# Shaping a minibinder against ribosomal RNA methyltransferase H

The target is ribosomal RNA large subunit methyltransferase H from the Terrabacteria group, and the starting design is a 63-residue minibinder with one helix and a beta sheet. All structures and effects described here are a model's predictions, plausible but untested by experiment.

Target sequence: MQLTIIAVGSLREKYWREAAREYERRLLPYTKVRIQEIPPERVSDENSPVQVLQALQKEAAKIRKALPGNQTLVVLDVAGRSMSSPELAAWLEQEATYGRGSVTMLIGGSYGLDSSLLAQADLKLSFSAFTFPHQLMRVILLEQIYRAIKIQRGEAYHK

Starting design: MTEEIYTFNEAIERMKEIIKAAEEAGRPSGYDPDNKVDYFEDADGNEFFIYALPGRRVKIRIR

Co-folded model of the target and the binder:
């Protein structure tokens, strides 16, 4: 199964980059996670909802060009469906066995995502009712992917 | 004259409709940074004033 993470923005702190690389290294024996960063659009005046909307629309266009063909689109959204780690493991296994065999997980930037991408999603996934910085969310996502694989394989990690 | 208040996410489709209508009408539009308002006018002469409110909300005033 192909796993792609599309994230708006970069990891600006060394500690976020190191954390993400650690999980990528742990995942290598099981799967290669492709991570693609989308440059965020600049907003000249965030007191203009129209300028924020236009930035989100431009980001959405870039995201659509980066989407793999014939994929299952998952959007990380605080209002989305909650899953436990075993539920995520089962969902990923179902997609690998009976689905399209390609899952894309999308993380928005500071202003979120355009509504057209949310409407396009096959799954809106929530890790918590809490709001997290998008850089931390990438690390959390990588950890949950790793945990899901450990669960699928019956290997000690998840209690 | 009416005023509509939305969260930003609720306002997205409404703002897209207003912008499209103004573009099709070929009428003046723009952002006033001093008053922090976006202005649009449709073909029927309806005027739309779009403001940011605290808490990531949007006010749309229609005149």
């Amino acid at each position: 199964m192909q796993l792609t993470i599309i994230a708006v923005g970069s990891l600006r702190e060394k500690y976020w980059r190191e954390a993400a690389r650690e999980y990528e290294r742990r995942l290598l024996p099981y799967t290669k996670v492709r991570i693609q960063e989308i440059p965020p659009e600049r907003v000249s005046d965030e007191n203009s909802p129209v300028q924020v909307l236009q930035a989100l629309q431009k980001e959405a266009a870039k995201i659509r060009k980066a989407l793999p063909g014939n994929q299952t689109l998952v959007v990380l959204d605080v209002a989305g469906r909650s899953m436990s780690s075993p539920e995520l493991a089962a969902w990923l296994e179902q997609e690998a066995t009976y689905g399209r065999g390609s899952v894309t997980m999308l993380i928005g930037g500071s202003y979120g995502l355009d509504s057209s991408l949310l409407a396009q999603a096959d799954l809106k996934l929530s890790f918590s009712a809490f709001t997290f910085p998008h850089q931390l969310m990438r690390v959390i996502l990588l950890e949950q992917i790793y945990r899901a694989i450990k669960i699928q394989r019956g290997e000690a990690y998840h209690k | 004259m009416t005023e509509e208040i939305y969260t930003f996410n609720e306002a997205i489709e409404r703002m897209k409709e207003i912008i499209k209508a103004a573009e099709e009408a070929g009428r003046p539009s723009g952002y006033d940074p001093d008053n922090k308002v976006d202005y649009f006018e449709d073909a029927d002469g309806n005027e739309f004033f779009i403001y940011a409110l605290p808490g990531r909300r949007v006010k749309i005033r229609i005149r």

The binder sits over a target helix bearing P49, V50, V52, L53, L56 and Q57. From the binder's helix, F8, I12 and M15 cover much of this nonpolar surface, while E13 hydrogen bonds to target S115 and K16 forms a salt bridge with target D114.

The binder's sheet meets the start of the target helix and the loop before it. Binder Y31 hydrogen bonds to target D45, and binder D38 to target S48. Binder K36, F40, I50, A52 and V58 lie around target N47, P49 and V50, and the binder's loop residue R56 reaches target Y111.

Each design is made from the current lead, the best design so far, and compared with it. Mutations always refer to the binder.

## The sheet and the target loop

The first design combines I19->S, K36->E and D38->G, and it is predicted to bind far worse. Helix residue I19 only grazes target V50 and L53. On the third strand, K36 rests against target N47, while D38 hydrogen bonds to target S48 and touches V50. The variant has no reliable placement on the target. Glycine removes a hydrogen-bonding side chain and may loosen the strand, but its effect cannot be separated from the other mutations.

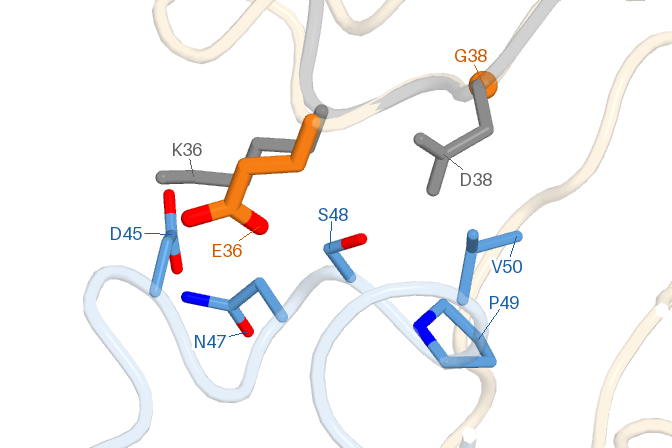
D38->G and K36->E overlaid on the starting pose near target N47, S48 and V50, with old side chains gray, new ones orange and target residues blue. These views use one predicted model apiece and draw its polar contacts as dashes; some don't hold up in repeat predictions, and the text doesn't count them.

With E13->D, K36->G and A52->E together, computed binding goes down sharply. The model cannot settle on a complex, so the contacts of E13 with target S115, K36 with target N47, and A52 with target N47 and P49 have no clear successors. Aspartate may be too short to reach the serine, and glutamate on the fourth strand brings negative charge toward target D45. Either could contribute, as could the glycine.

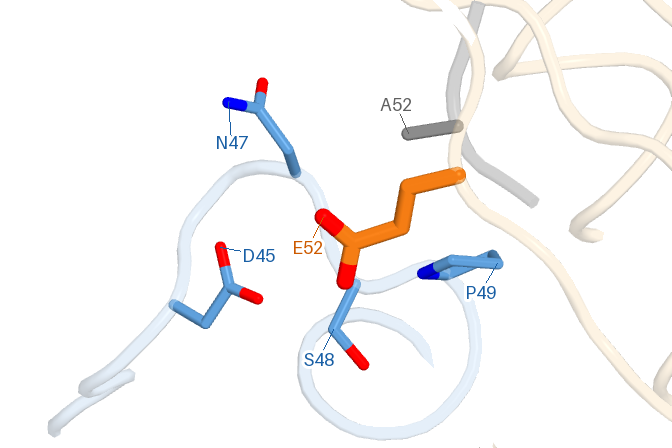
A52->E beside target D45, N47, S48 and P49.

D38->H alone is computed to be strongly unfavorable. The aspartate's hydrogen bond to target S48 and contact with V50 give way to an uncertain pose. Serine 48 immediately precedes the target helix, and a small, negatively charged group often suits the start of a helix. A bulkier, mostly neutral ring probably cannot fill that role. The starting design remains the current lead.

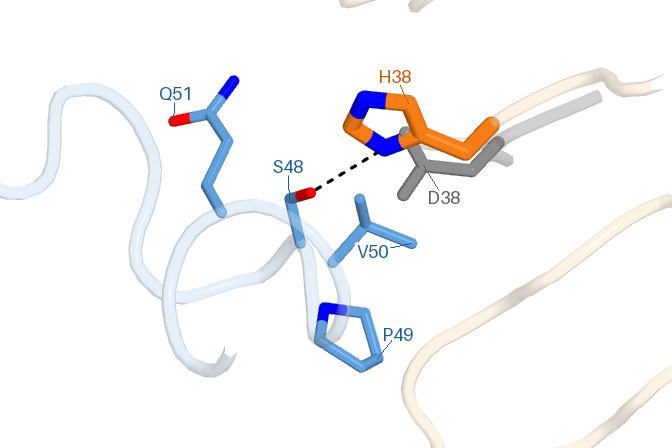
D38->H next to target S48, P49, V50 and Q51.

## The first strand, the helix and the sheet's rim

E3->D leaves predicted binding about the same. Neither side chain on this first strand makes a lasting target contact, and the charge is conserved. Binder K16 loses its contact with target Q57, at no evident cost. The mutation is not kept.

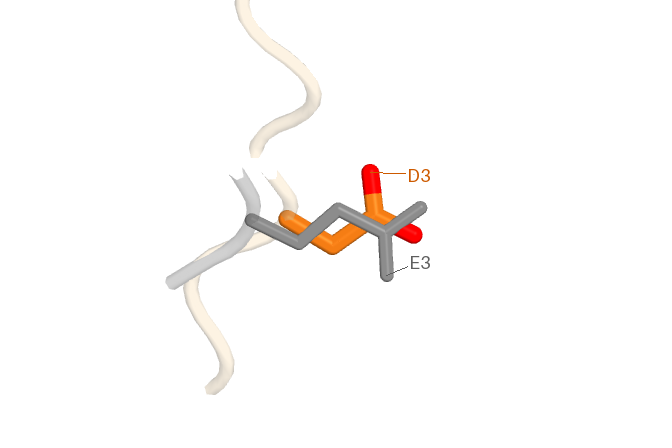
E3->D, with no target residue near enough to be shown.

The design carrying K16->F, E24->R and D38->E is predicted to bind much worse. In the current lead, K16 lies along target L53 and Q57 and pairs with D114, whereas E24 has no steady partner. The variant finds no dependable pose. Phenylalanine cannot form the salt bridge, and glutamate holds its charge farther out than the aspartate that meets target S48. Both are plausible liabilities, but neither is isolated here.

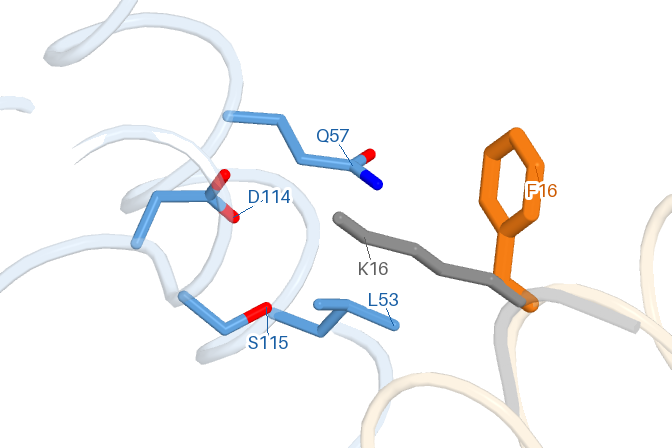
K16->F with target L53, Q57, D114 and S115.

F8->W is computed to be roughly neutral. Phenylalanine on the binder's helix covers target P49, V52, L53 and L56, and tryptophan keeps all but L56. Contacts also lapse between binder I12 and target L53, binder E13 and target S115, and binder K16 and target Q57. The patch seems to accept a larger aromatic ring without rewarding it, so F8 stays.

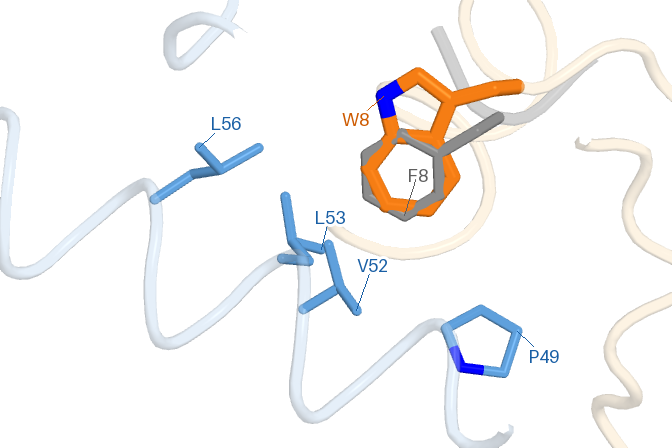
F8->W against target P49, V52, L53 and L56.

Computed binding also holds about level with K36->Q. Glutamine rests on target N47 as lysine did, suggesting that this contact needs no positive charge. The contact between binder K16 and target Q57 again disappears without much consequence. The current lead is unchanged.

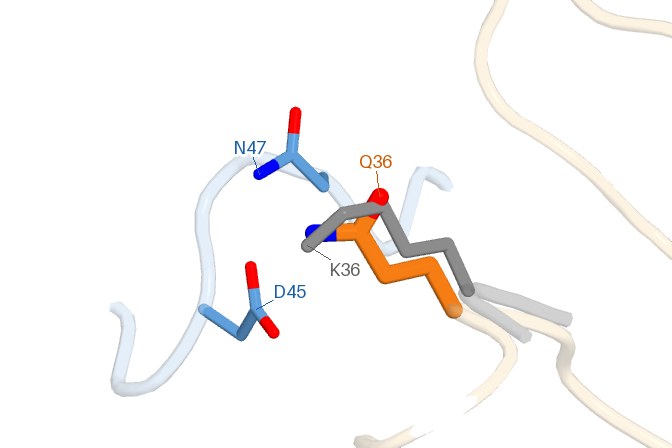
K36->Q near target D45 and N47.

## Around the target's nonpolar patch

A design with F8->E, I12->R and A52->K is predicted to bind better, and it becomes the current lead. E8 gives up the phenylalanine's nonpolar contacts and finds no steady replacement. Where I12 touched target L53 and S115, R12 lies across L53 and L56 and hydrogen bonds to the backbone of target Y111. Binder R56 loses its own bond to that backbone. K52 touches target N47 and P49, as alanine did.

Elsewhere, target V50 gains a contact with binder M15 and loses one with binder I50, and binder K16 leaves target Q57. Arginine's long stem and polar tip may suit the border between helix and loop, but the gain can be assigned only to the three mutations together.

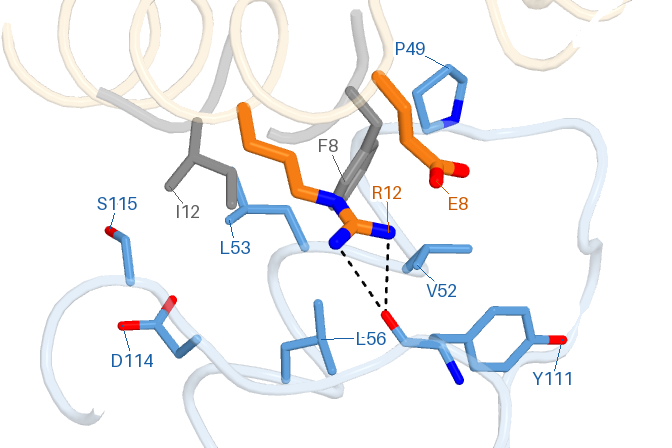
I12->R and F8->E with target P49, V52, L53, L56 and Y111.

F40->Y sends computed binding down. Both rings, projecting from the third strand, contact target V50, so the contacts alone do not explain the loss. One possibility is that the added hydroxyl is costly to shield from water beside a valine, which offers it no side-chain hydrogen bond.

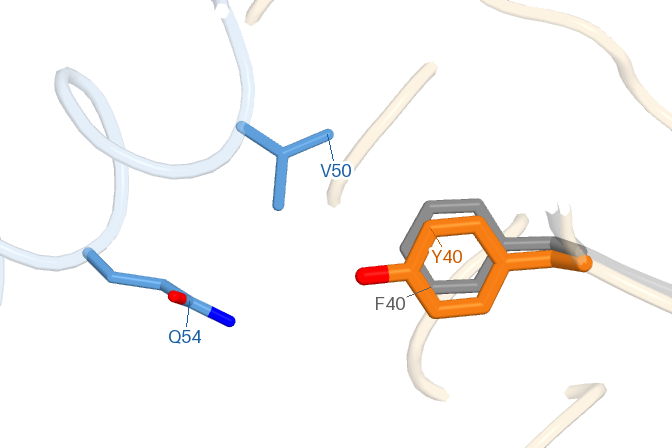
F40->Y beside target V50 and Q54.

At the same position, F40->H is computed to be highly unfavorable. With histidine replacing the ring that covers target V50, no trustworthy pose emerges. Histidine is smaller and more polar than phenylalanine. Taken with the tyrosine result, this suggests that the site prefers a wholly nonpolar ring, and F40 is retained.

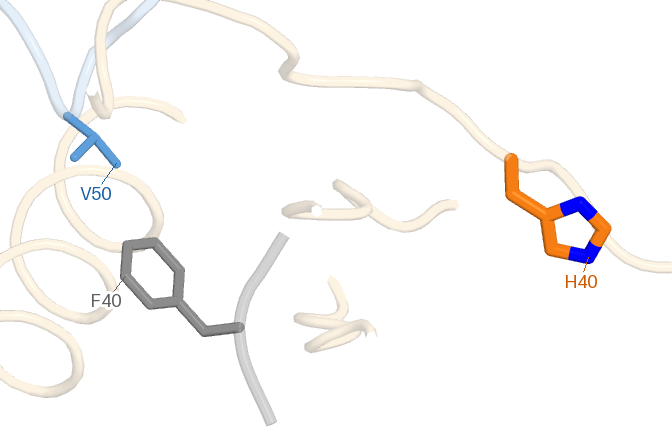
F40->H overlaid on the current lead's pose beside target V50.

## The two loops flanking the site

D38->K is predicted to bind far worse. The binder adopts a different pose, in which lysine has no steady target contact in place of aspartate's contacts with target S48 and V50. Longer and oppositely charged, lysine cannot accept a hydrogen bond as aspartate can. The shift suggests that D38 helps set the orientation of the whole binder.

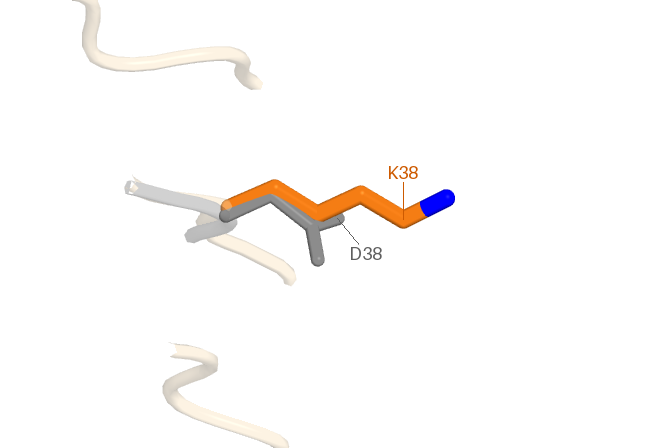
D38->K, with no target residue within drawing range.

Combining R12->N, K16->G and K52->R lowers computed binding by a wide margin. N12 still touches target L53 but no longer reaches L56 or the Y111 backbone. G16 only brushes target L53, giving up the lysine's salt bridge to D114 and its hydrogen bond to S115. Binder E13 loses its bond to target S115 too.

There are gains: R52 keeps the contacts with target N47 and P49 and adds a hydrogen bond to the E46 backbone, and binder I50 returns to target V50. These seem unable to offset the losses along the binder's helix, which glycine may also destabilize. The share of each mutation is unknown, and none is kept.

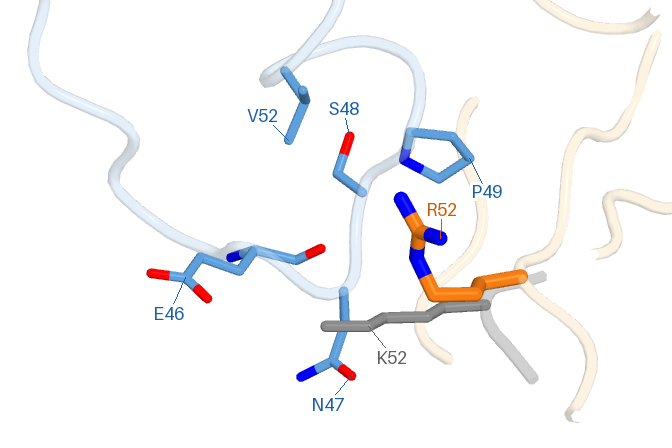
K52->R with target E46, N47, S48 and P49.

D38->Q is computed to be very unfavorable. Again the binder sits differently, and the new side chain keeps neither target S48 nor V50 as a partner. Glutamine can form hydrogen bonds, so polarity alone appears insufficient. Aspartate's short reach, its charge, or both probably matter.

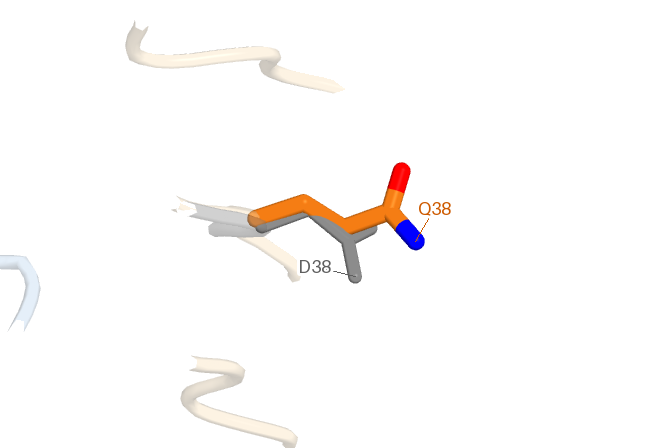
D38->Q, with no target residue close enough to appear.

With R12->Q, computed binding goes up, and this design becomes the current lead. Glutamine keeps the contact with target L53 but leaves L56 and Y111. It settles instead against target D114 and S115, hydrogen bonding to the backbones of L113 and S115 and to the S115 side chain. Binder M15 loses its contact with target V50.

An amide can both donate and accept hydrogen bonds, which likely suits this exposed stretch of backbone. Asparagine has the same group but made no such bonds in its own design, perhaps because it is shorter or because of the accompanying mutations.

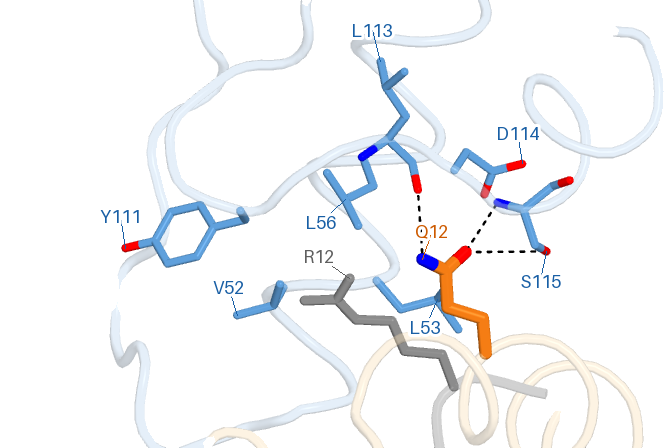
R12->Q among target L53, L56, Y111, L113, D114 and S115.

The Y31->S design is predicted to bind much worse. From the second strand, tyrosine lies against target D45 and S48 and hydrogen bonds to D45, whereas the serine variant cannot be placed with confidence. Serine keeps a hydroxyl but lacks the ring that probably both carries it to the target and supplies a packing surface. Y31 stays.

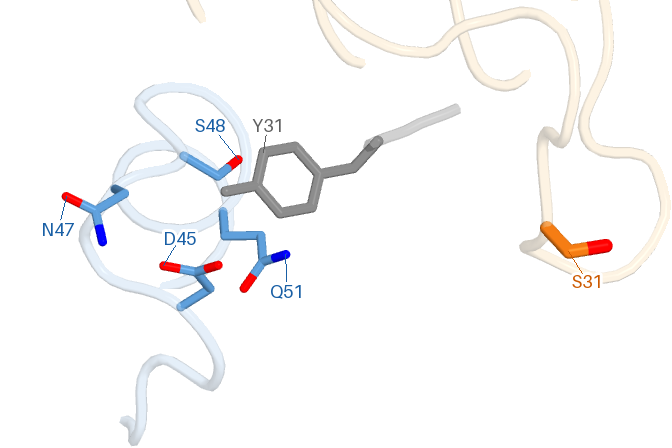
Y31->S overlaid on the current lead's pose near target D45, N47, S48 and Q51.

## The binder's periphery and the helix faces

R27->K makes little difference to computed binding. This binder loop position has no consistent target contact with either side chain, and both are positively charged. The current lead keeps its arginine.

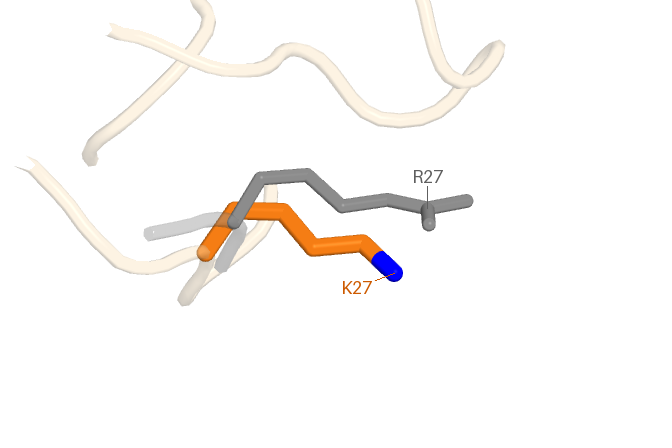
R27->K, with no target residue near enough to be drawn.

For D38->L, computed binding drops steeply. The pose changes, and leucine makes no steady contact where aspartate met target S48 and V50. Leucine branches at the same point as aspartate and might seem a good neighbor for valine, but it has neither charge nor a side-chain hydrogen bond to offer. Similar shape appears to be insufficient, and D38 is retained.

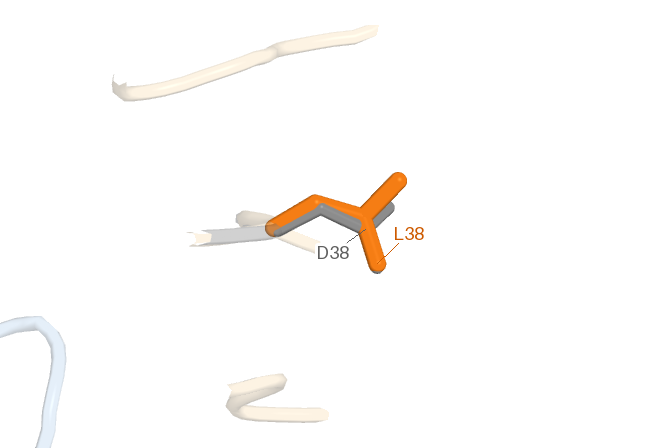
D38->L, shown without target residues because none is close enough.

E8->F is predicted to bind better and gives a new current lead. Glutamate had no steady partner, while the restored phenylalanine covers target P49, V52, L53 and L56. Binder Q12 loses its hydrogen bond to the target S115 side chain but keeps those to the backbone. Burying the nonpolar patch probably outweighs that loss. The result also suggests that the earlier triple mutant improved despite F8->E, a reminder that a favorable combination can carry an unfavorable member.

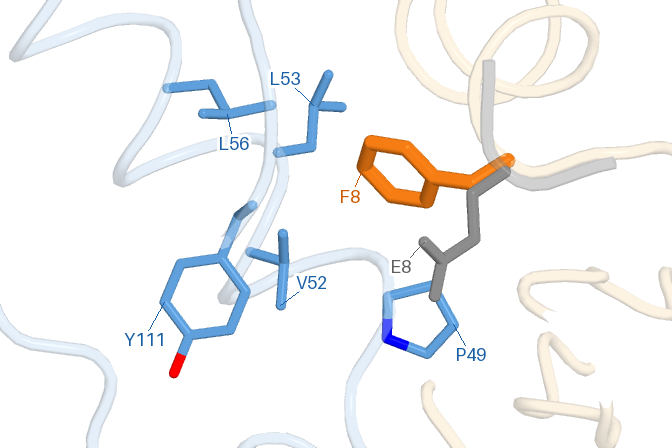
E8->F with target P49, V52, L53, L56 and Y111.

## What the predictions favor at this interface

This last design is the best overall and is predicted to bind far better than the start, with a confidently modelled interface. It differs from the start only by I12->Q and A52->K.

Final design: MTEEIYTFNEAQERMKEIIKAAEEAGRPSGYDPDNKVDYFEDADGNEFFIYKLPGRRVKIRIR

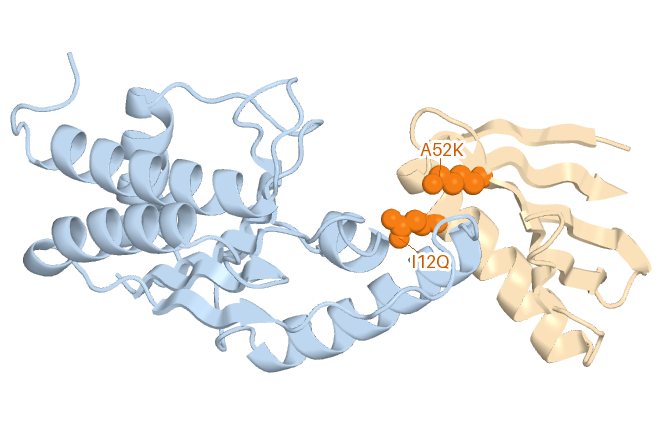
The final complex, with the target pale blue, the binder pale orange and side chains that differ from the start as orange spheres.

On the binder's helix, the predictions favor an aromatic residue at position 8 over target P49, V52, L53 and L56, with phenylalanine sufficient and tryptophan no better. At position 12 they favor glutamine, which reaches the backbone of target L113 and S115. Binder E13 and K16 add polar contacts around target D114 and S115, although they were changed only in combinations.

On the sheet, they favor aspartate at position 38 for target S48, tyrosine at 31 for target D45, and phenylalanine at 40 for target V50. Binder M15, I50 and V58 complete the cover of target P49 but were never varied. Binder K52 fits beside target N47 and P49, though its own benefit is unproven, and positions 3, 27 and 36 tolerate the mild substitutions tried.

The modelled interface argues most strongly against replacing binder D38, since every design that did so is predicted to bind far worse. It also argues against shrinking Y31 to serine, making the ring at position 40 more polar, or putting an acidic side chain at position 8, opposite the target's nonpolar patch.